Student: What are we starting from?

Tutor: The target is uL16, a protein of the bacterial large ribosomal subunit, and the binder is a 71-residue minibinder. All structures and binding effects here are computed, not measured.

Target: MLSPKKVKHRKQMKGRMTGAAHRGSTIVFGEYALKATECGKMTAQQIEAARIAINRTVKRGGQMWIRIFPDKPITKKPAETRMGKGKGSPEFWVAPIKPGRILYEITGIEESLAVKALTLAGNKLPFATTVISKRSSL

Starting binder: HESVIEHFLMLPKIYKENPEQAVENMFKILRRYFSPGERERILERFLREYAEKDPERAEEIKRLIEEEKSQ

The predicted pose of the binder on its target:
């Protein structure tokens, strides 16, 4: 069994965090994308629900990228009377969303199916979205 | 810490096709919000709990965590 040696590129990922030059507002990976048109927040559960909606629609075709990370903690207020310093742990985690943010990208499937998949994913979210294409107007 | 452990347990599921993204997200959270001692304790608990759910993927996730630590 052969194990090819990998180059050292994975050792250093510095461009990925900021050097994509896009704050998540343009398509980078796929051909079609779901883009937010309103402000909002996505919980980890909402991110998963939309992912499932895409997968159910495209089934085994194509490839998907999730462009957002639920990395901001939201704390619920403590028990009703305890508001002091607020050292409580986060209750859940969200991805903050601004208008123009790309949420999901897909490729490898026909346009009509991509639009359907992304539209259904958008229906899982608590803010308005639109489907865009890298080249064609949608 | 229970909230962050529950969140970390969801990340490999959300990023099923790209488990490296799950680990990258864990470390974004750890580096931003937790001290080095806390990070190690959280990772240890996560790995223990995740191994109970999916022992096979747990080995993959553990190796990705070790790679990210070596960054």
């Amino acid at each position: 069994m052969l194990s090819p040696k990998k180059v050292k590129h994975r050792k250093q990922m510095k461009g990925r965090m900021t050097g994509a030059a896009h704050r998540g507002s343009t398509i980078v990976f796929g051909e079609y994308a779901l883009k937010a048109t309103e402000c909002g927040k996505m919980t980890a559960q909402q991110i998963e629900a939309a992912r499932i909606a895409i997968n159910r629609t495209v089934k085994r075709g194509g490839q998907m990228w999730i462009r957002i990370f639920p990395d901001k903690p939201i704390t619920k207020k403590p028990a009703e009377t305890r508001m002091g310093k607020g050292k409580g742990s986060p209750e859940f985690w969200v991805a903050p969303i601004k208008p123009g943010r790309i949420l999901y990208e897909i490729t490898g499937i026909e346009e009509s199916l991509a639009v359907k998949a992304l539209t259904l994913a958008g229906n899982k979210l608590p803010f308005a979205t639109t489907v865009i294409s890298k080249r064609s107007s949608l | 810490h229970e909230s962050v452990i529950e969140h970390f347990l969801m990340l490999p599921k959300i990023y099923k096709e790209n488990p490296e993204q799950a680990v990258e997200n864990m470390f974004k959270i750890l580096r931003r919000y937790f001290s080095p001692g806390e990070r190690e304790r959280i990772l240890e608990r996560f790995l223990r709990e995740y191994a109970e759910k999916d022992p096979e993927r747990a080995e993959e996730i553990k190796r990705l965590i070790e790679e990210e630590k070596s960054q």

Student: How does the binder sit?

Tutor: Along its first helix, Ser3 and His7 hydrogen-bond to the target backbone at Pro90 and Pro70, respectively, while Val4 and His7 lie against target Trp93. Met10, Lys13 and Ile14 meet the target helix bearing Ala44, Gln45, Ile47 and Glu48. In the following loop, Tyr15 rests on target Ile66 and Phe69 and hydrogen-bonds to the backbone of Ile68. The binder's second helix adds Asn25, Ile29 and Tyr33, spanning target Phe69, Asp71, Pro73 and Trp93. Each round swaps binder residues in the incumbent, the best design so far, and is judged against it.

Student: What do Glu24Asp and Asn25Asp do?

Tutor: They give a poorer predicted binder, with no reliable pose. Glu24 has no lasting contact, but Asn25 lies against target Phe69. A charged carboxylate may suit that ring less than a neutral amide, though the swaps cannot be separated.

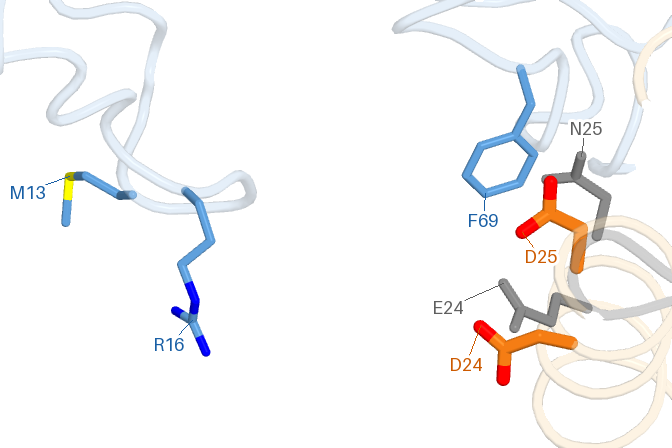
Glu24Asp and Asn25Asp near target Met13, Arg16 and Phe69, with old side chains gray, new ones orange and target residues blue. These views use one predicted model apiece and draw its polar contacts as dashes; the description keeps to bonds found in a majority of the models.

Student: How about Lys13Phe with Arg32Thr?

Tutor: This ranks lower, and its placement is uncertain. Lys13 lies against target Glu48, so phenylalanine removes a positive charge beside an acid. Arg32 has no regular target partner, but its loss could also matter.

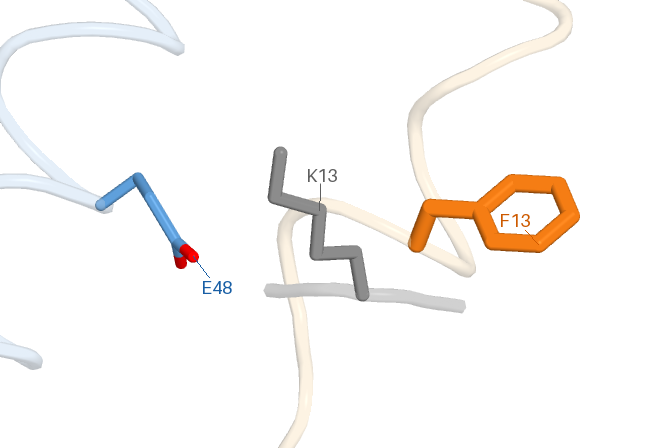
Lys13Phe beside target Glu48, with the variant laid onto the incumbent's pose.

Student: And Lys13Glu with Tyr15Asn?

Tutor: That is expected to be a much weaker binder. No dependable pose emerges, but glutamate would face the like charge of target Glu48, and asparagine lacks the ring that covers target Ile66 and Phe69.

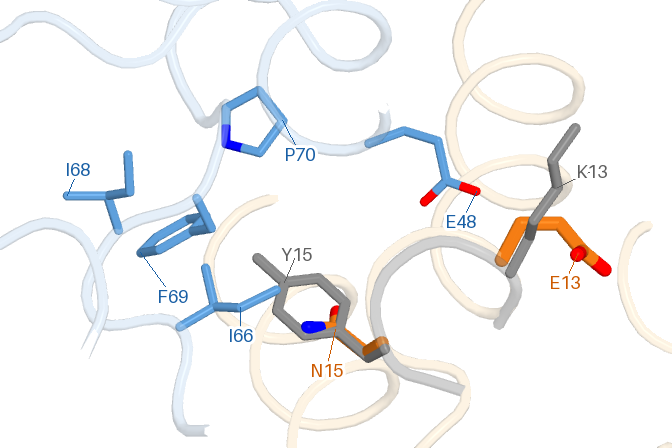
Lys13Glu and Tyr15Asn with target Glu48, Ile66, Ile68, Phe69 and Pro70.

Student: What if those positions take Lys13Arg and Tyr15Val?

Tutor: The pair is predicted to destabilize the complex, again leaving the pose unresolved. Arginine keeps the positive charge, so suspicion falls on valine, which is hydrophobic but lacks tyrosine's reach and hydroxyl. Arginine's different shape could still contribute.

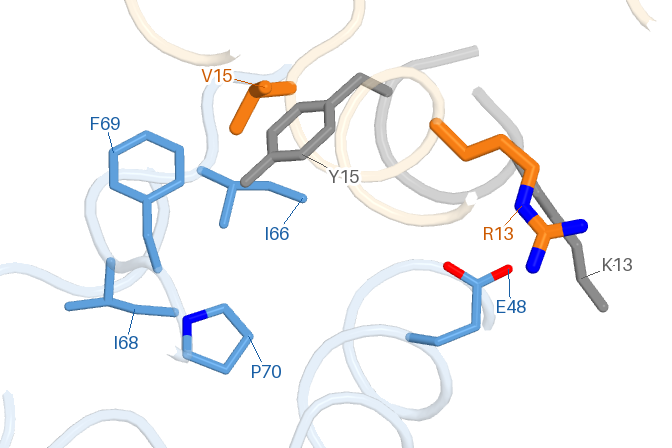
Lys13Arg and Tyr15Val with target Glu48, Ile66, Ile68, Phe69 and Pro70.

Student: Where do Ser3Ala and Leu11Asp land?

Tutor: They rank far lower, with no trustworthy placement. Ser3 bonds to the target's Pro90 backbone and touches Glu91, and alanine has no hydroxyl to offer. Leu11 only grazes target Pro70, but aspartate would bring a charge to that nonpolar spot.

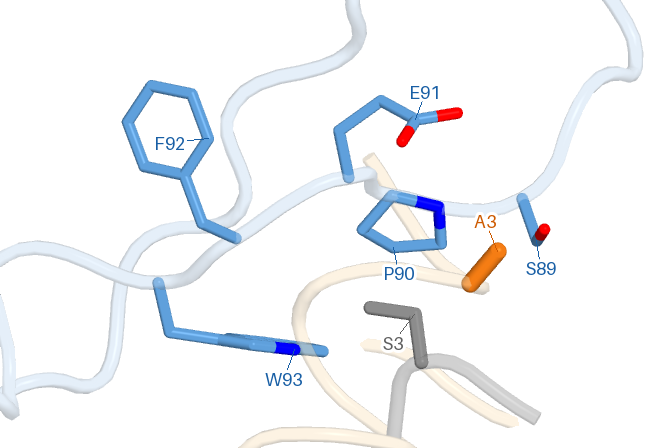
Ser3Ala near target Pro90, Glu91 and Trp93, with the variant laid onto the incumbent's pose.

Student: What happens with Glu24Ala and Arg32Ile?

Tutor: The ranking is about the same. Neither position holds a steady target contact before or after, which may be why both charges can go. The starting design remains the incumbent.

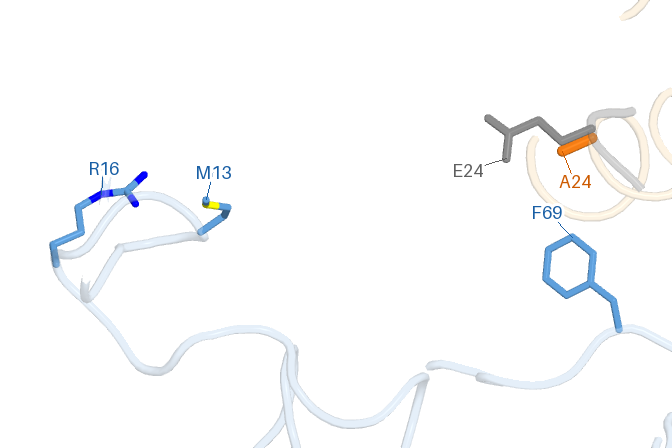
Glu24Ala with target Met13, Arg16 and Phe69.

Student: And His7Asn with Lys16Ser?

Tutor: Predicted binding is essentially unchanged, so neither is kept. Asparagine's amide can donate a hydrogen bond as histidine's ring does, and it preserves the bond to the target's Pro70 backbone and the contact with Trp93. Packing on Pro70 fades, as does binder Met10's contact with target Gln45. Ser16 brushes target Arg51, where Lys16 has no steady partner.

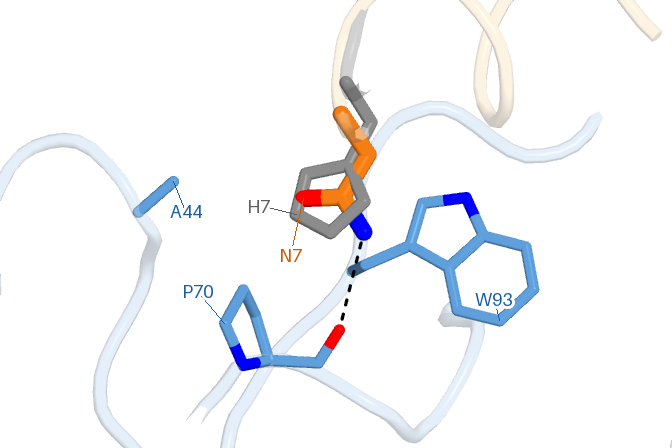
His7Asn with target Ala44, Pro70 and Trp93.

Student: What does Leu11Arg do alone?

Tutor: It makes a far poorer predicted binder that cannot be placed with confidence. Leucine's light touch on target Pro70 hardly explains this. Both charges have now fared badly here, so I infer that the position needs a nonpolar side chain, perhaps partly to support the binder's own fold.

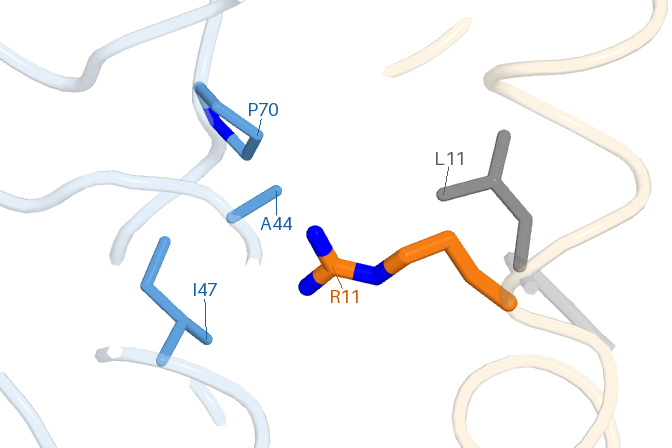
Leu11Arg near target Ala44, Ile47 and Pro70.

Student: How does Phe34Tyr fare?

Tutor: It is expected to be a stronger binder and becomes the incumbent. Phe34, in the loop after the second helix, has no steady target contact, whereas tyrosine just reaches target Trp93. The added hydroxyl may extend the binder's cover of that ring, though so faint a contact is only a partial explanation.

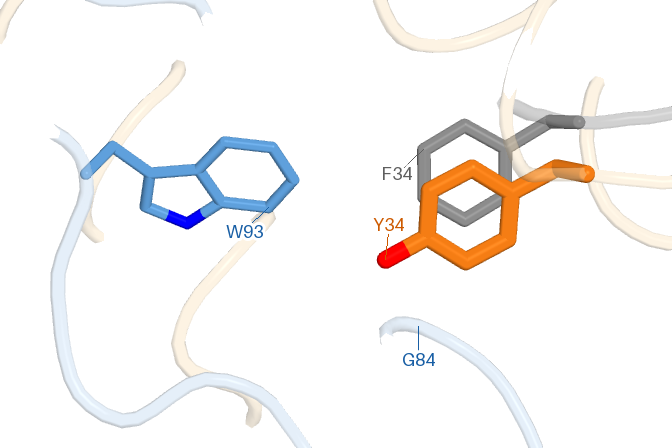
Phe34Tyr with target Gly84 and Trp93.

Student: What about His7Asn by itself on this incumbent?

Tutor: It ranks about level and is not adopted. Asn7 retains the backbone bond and the packing on target Pro70 and Trp93. As the pose shifts, binder Ser3 gains a hydrogen bond to Trp93, Ile14 meets target Ile47 and Lys28 meets target Phe69, while Met10 leaves target Gln45. Extra contacts need not improve a prediction.

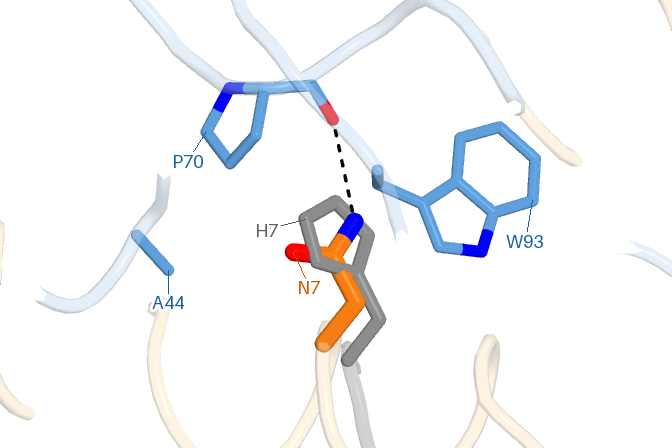
His7Asn alone, with target Ala44, Pro70 and Trp93.

Student: And Val4Ala with Glu68Asp?

Tutor: They are predicted to destabilize the complex greatly. Alanine loses valine's contact with target Trp93, and binder Ser3 and Met10 come away from target Glu91 and Gln45. Position 68, on the fourth helix, has no steady contact either way, so lost hydrophobic bulk at position 4 is the likelier cause.

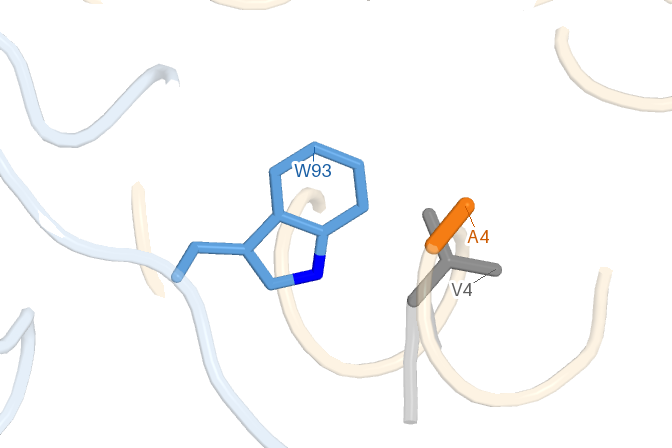
Val4Ala beside target Trp93.

Student: What comes of Val4Ile with Pro12Val?

Tutor: This is a better predicted binder, and both swaps enter the incumbent. Isoleucine stays on target Trp93 with one more carbon to bury. Position 12 has no steady target contact before or after, but removing proline may regularize the first helix, so either swap could be responsible. The pose shifts: binder Met10 trades target Ala44 and Gln45 for Glu48, Leu11 settles on Pro70, Ile14 meets Ile47, and Ser3 leaves Glu91.

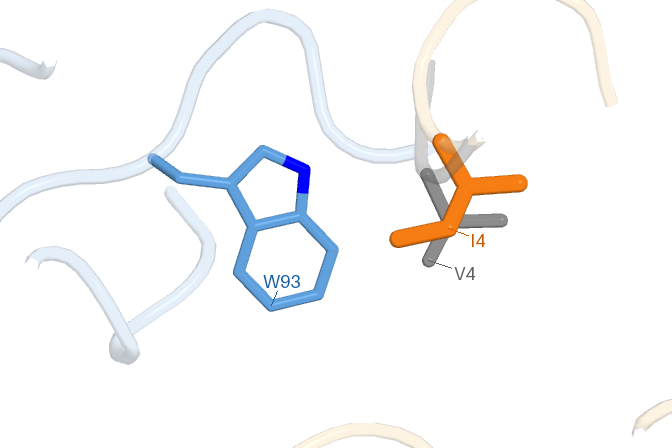
Val4Ile beside target Trp93.

Student: How do Asn25Tyr and Ile29Lys compare?

Tutor: They rank far lower and yield no reliable pose. Tyrosine may crowd target Phe69, where the smaller Asn25 fits. Ile29 lies against target Asp71 and Trp93, and lysine replaces its compact hydrophobic shape with a flexible, charged chain.

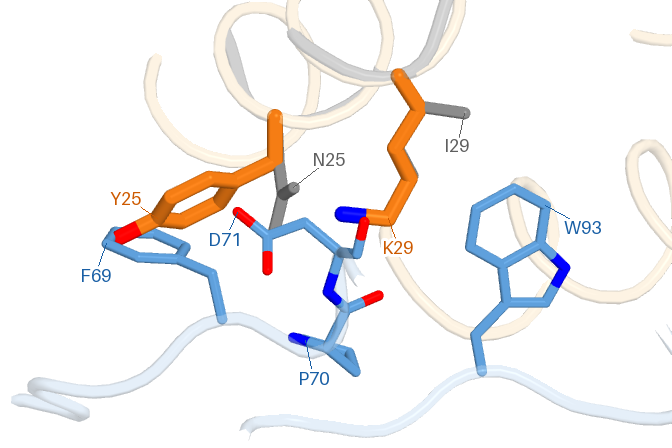
Asn25Tyr and Ile29Lys near target Phe69, Pro70, Asp71 and Trp93, with the variant laid onto the incumbent's pose.

Student: What about Lys13Arg with Ile29Trp?

Tutor: A much weaker binder is expected, and its position is uncertain. Tryptophan is hydrophobic but may be too large for isoleucine's place by target Asp71 and Trp93. Arginine, facing target Glu48, has now appeared in two losing pairs, so it cannot be cleared.

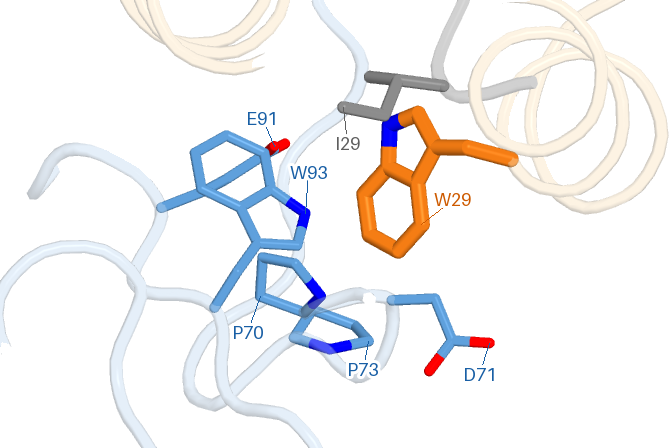
Ile29Trp among target Pro70, Asp71, Pro73, Glu91 and Trp93.

Student: And His7Trp with Lys13Tyr?

Tutor: The design ranks far lower, without a convincing pose. Tryptophan's bulk could disrupt the fit and backbone bond that histidine and asparagine both achieve at target Pro70. Tyrosine also removes the positive charge beside target Glu48.

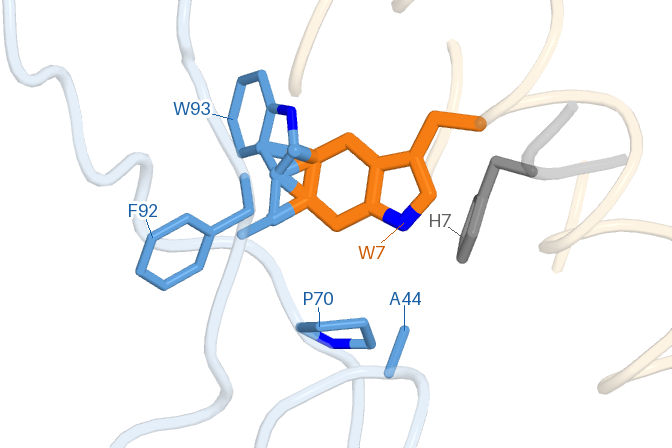
His7Trp with target Ala44, Pro70, Phe92 and Trp93.

Student: What is the effect of Arg32Lys with Tyr33Ile?

Tutor: It is a poorer predicted binder. Ile33 still touches target Pro73 and Trp93, and position 32 still lacks a steady partner, so the contacts do not explain the drop. Possibly a flat aromatic face fits those rings better than a branched chain.

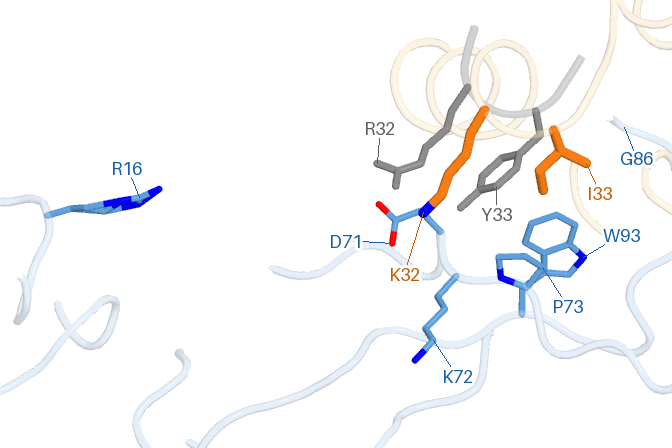
Arg32Lys and Tyr33Ile near target Asp71, Lys72, Pro73 and Trp93.

Student: How about His7Val with Ile29Lys?

Tutor: They are predicted to destabilize the complex severely. Val7 keeps touching target Trp93 but loses both the packing and the backbone bond at Pro70. Lys29 stays against target Asp71 and Trp93 and even forms a salt bridge with Asp71. In the shifted pose, binder Met10 and Lys13 leave target Glu48, and Leu11 moves from Pro70 to Phe69. The salt bridge apparently cannot repay what is lost.

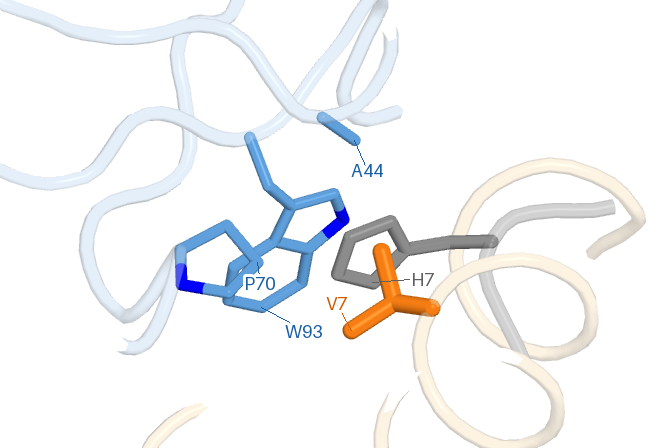
His7Val with target Ala44, Pro70 and Trp93.

Student: And His7Asn with Arg32Lys?

Tutor: This ranks higher, and both swaps are kept. Asn7 preserves histidine's bond and packing at target Pro70 and Trp93, while Lys32, like arginine, has no steady contact. With a shift in pose, binder Ser3 hydrogen-bonds to Trp93, Met10 regains target Ala44, and Leu11 moves from Pro70 to Phe69. Binder Gln21 leaves Phe69, and Lys28 loses a salt bridge to target Asp71. His7Asn alone is neutral on an earlier incumbent, so the gain may depend on Lys32 or on the swaps adopted since.

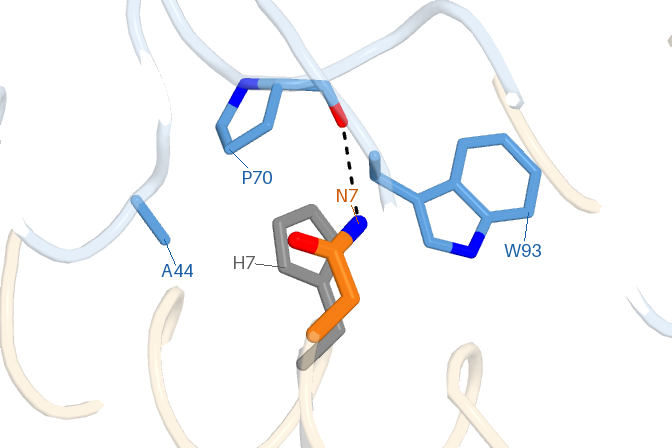
His7Asn, from the variant that also carries Arg32Lys, with target Ala44, Pro70 and Trp93.

Student: Which design is best overall?

Tutor: That one, carrying Val4Ile, His7Asn, Pro12Val, Arg32Lys and Phe34Tyr. It ranks far above the start, and its interface is predicted with confidence.

Final binder: HESIIENFLMLVKIYKENPEQAVENMFKILRKYYSPGERERILERFLREYAEKDPERAEEIKRLIEEEKSQ

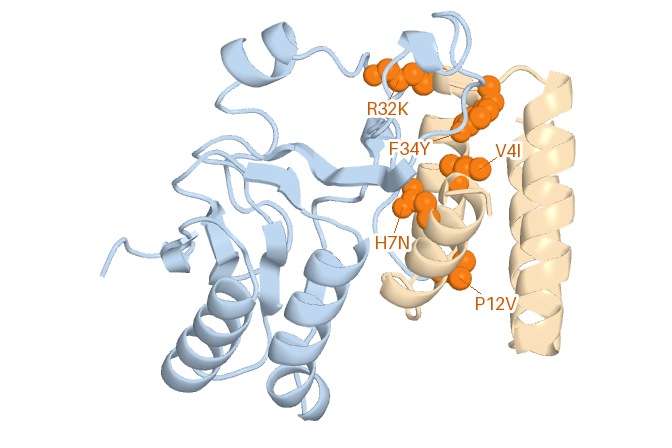
The whole final complex, with the target pale blue, the binder pale orange and side chains that differ from the start as orange spheres.

Student: So what does this target want from a binder?

Tutor: The predictions favor close cover of target Trp93, using a branched hydrophobic side chain at binder position 4, isoleucine at 29, and tyrosines at 33 and 34. They favor modestly sized hydrogen-bond donors facing the target backbone: serine at 3 for Pro90, and asparagine or histidine at 7 for Pro70. Target Phe69 is framed by binder Leu11, Tyr15, Asn25, Lys28 and Ile29, while Met10, Lys13 and Ile14 hold the target helix, with the lysine beside Glu48.

They disfavor charge at binder positions 11 and 29, shrinking 4 or 15, tryptophan at 7 or 29, valine at 7, and replacing Lys13, Asn25 or Tyr33. Most of those warnings come from paired swaps, and only Leu11Arg is isolated. Overall, the predictions favor small refinements that keep the backbone hydrogen bonds and a snug, largely nonpolar fit around target Phe69, Pro70 and Trp93.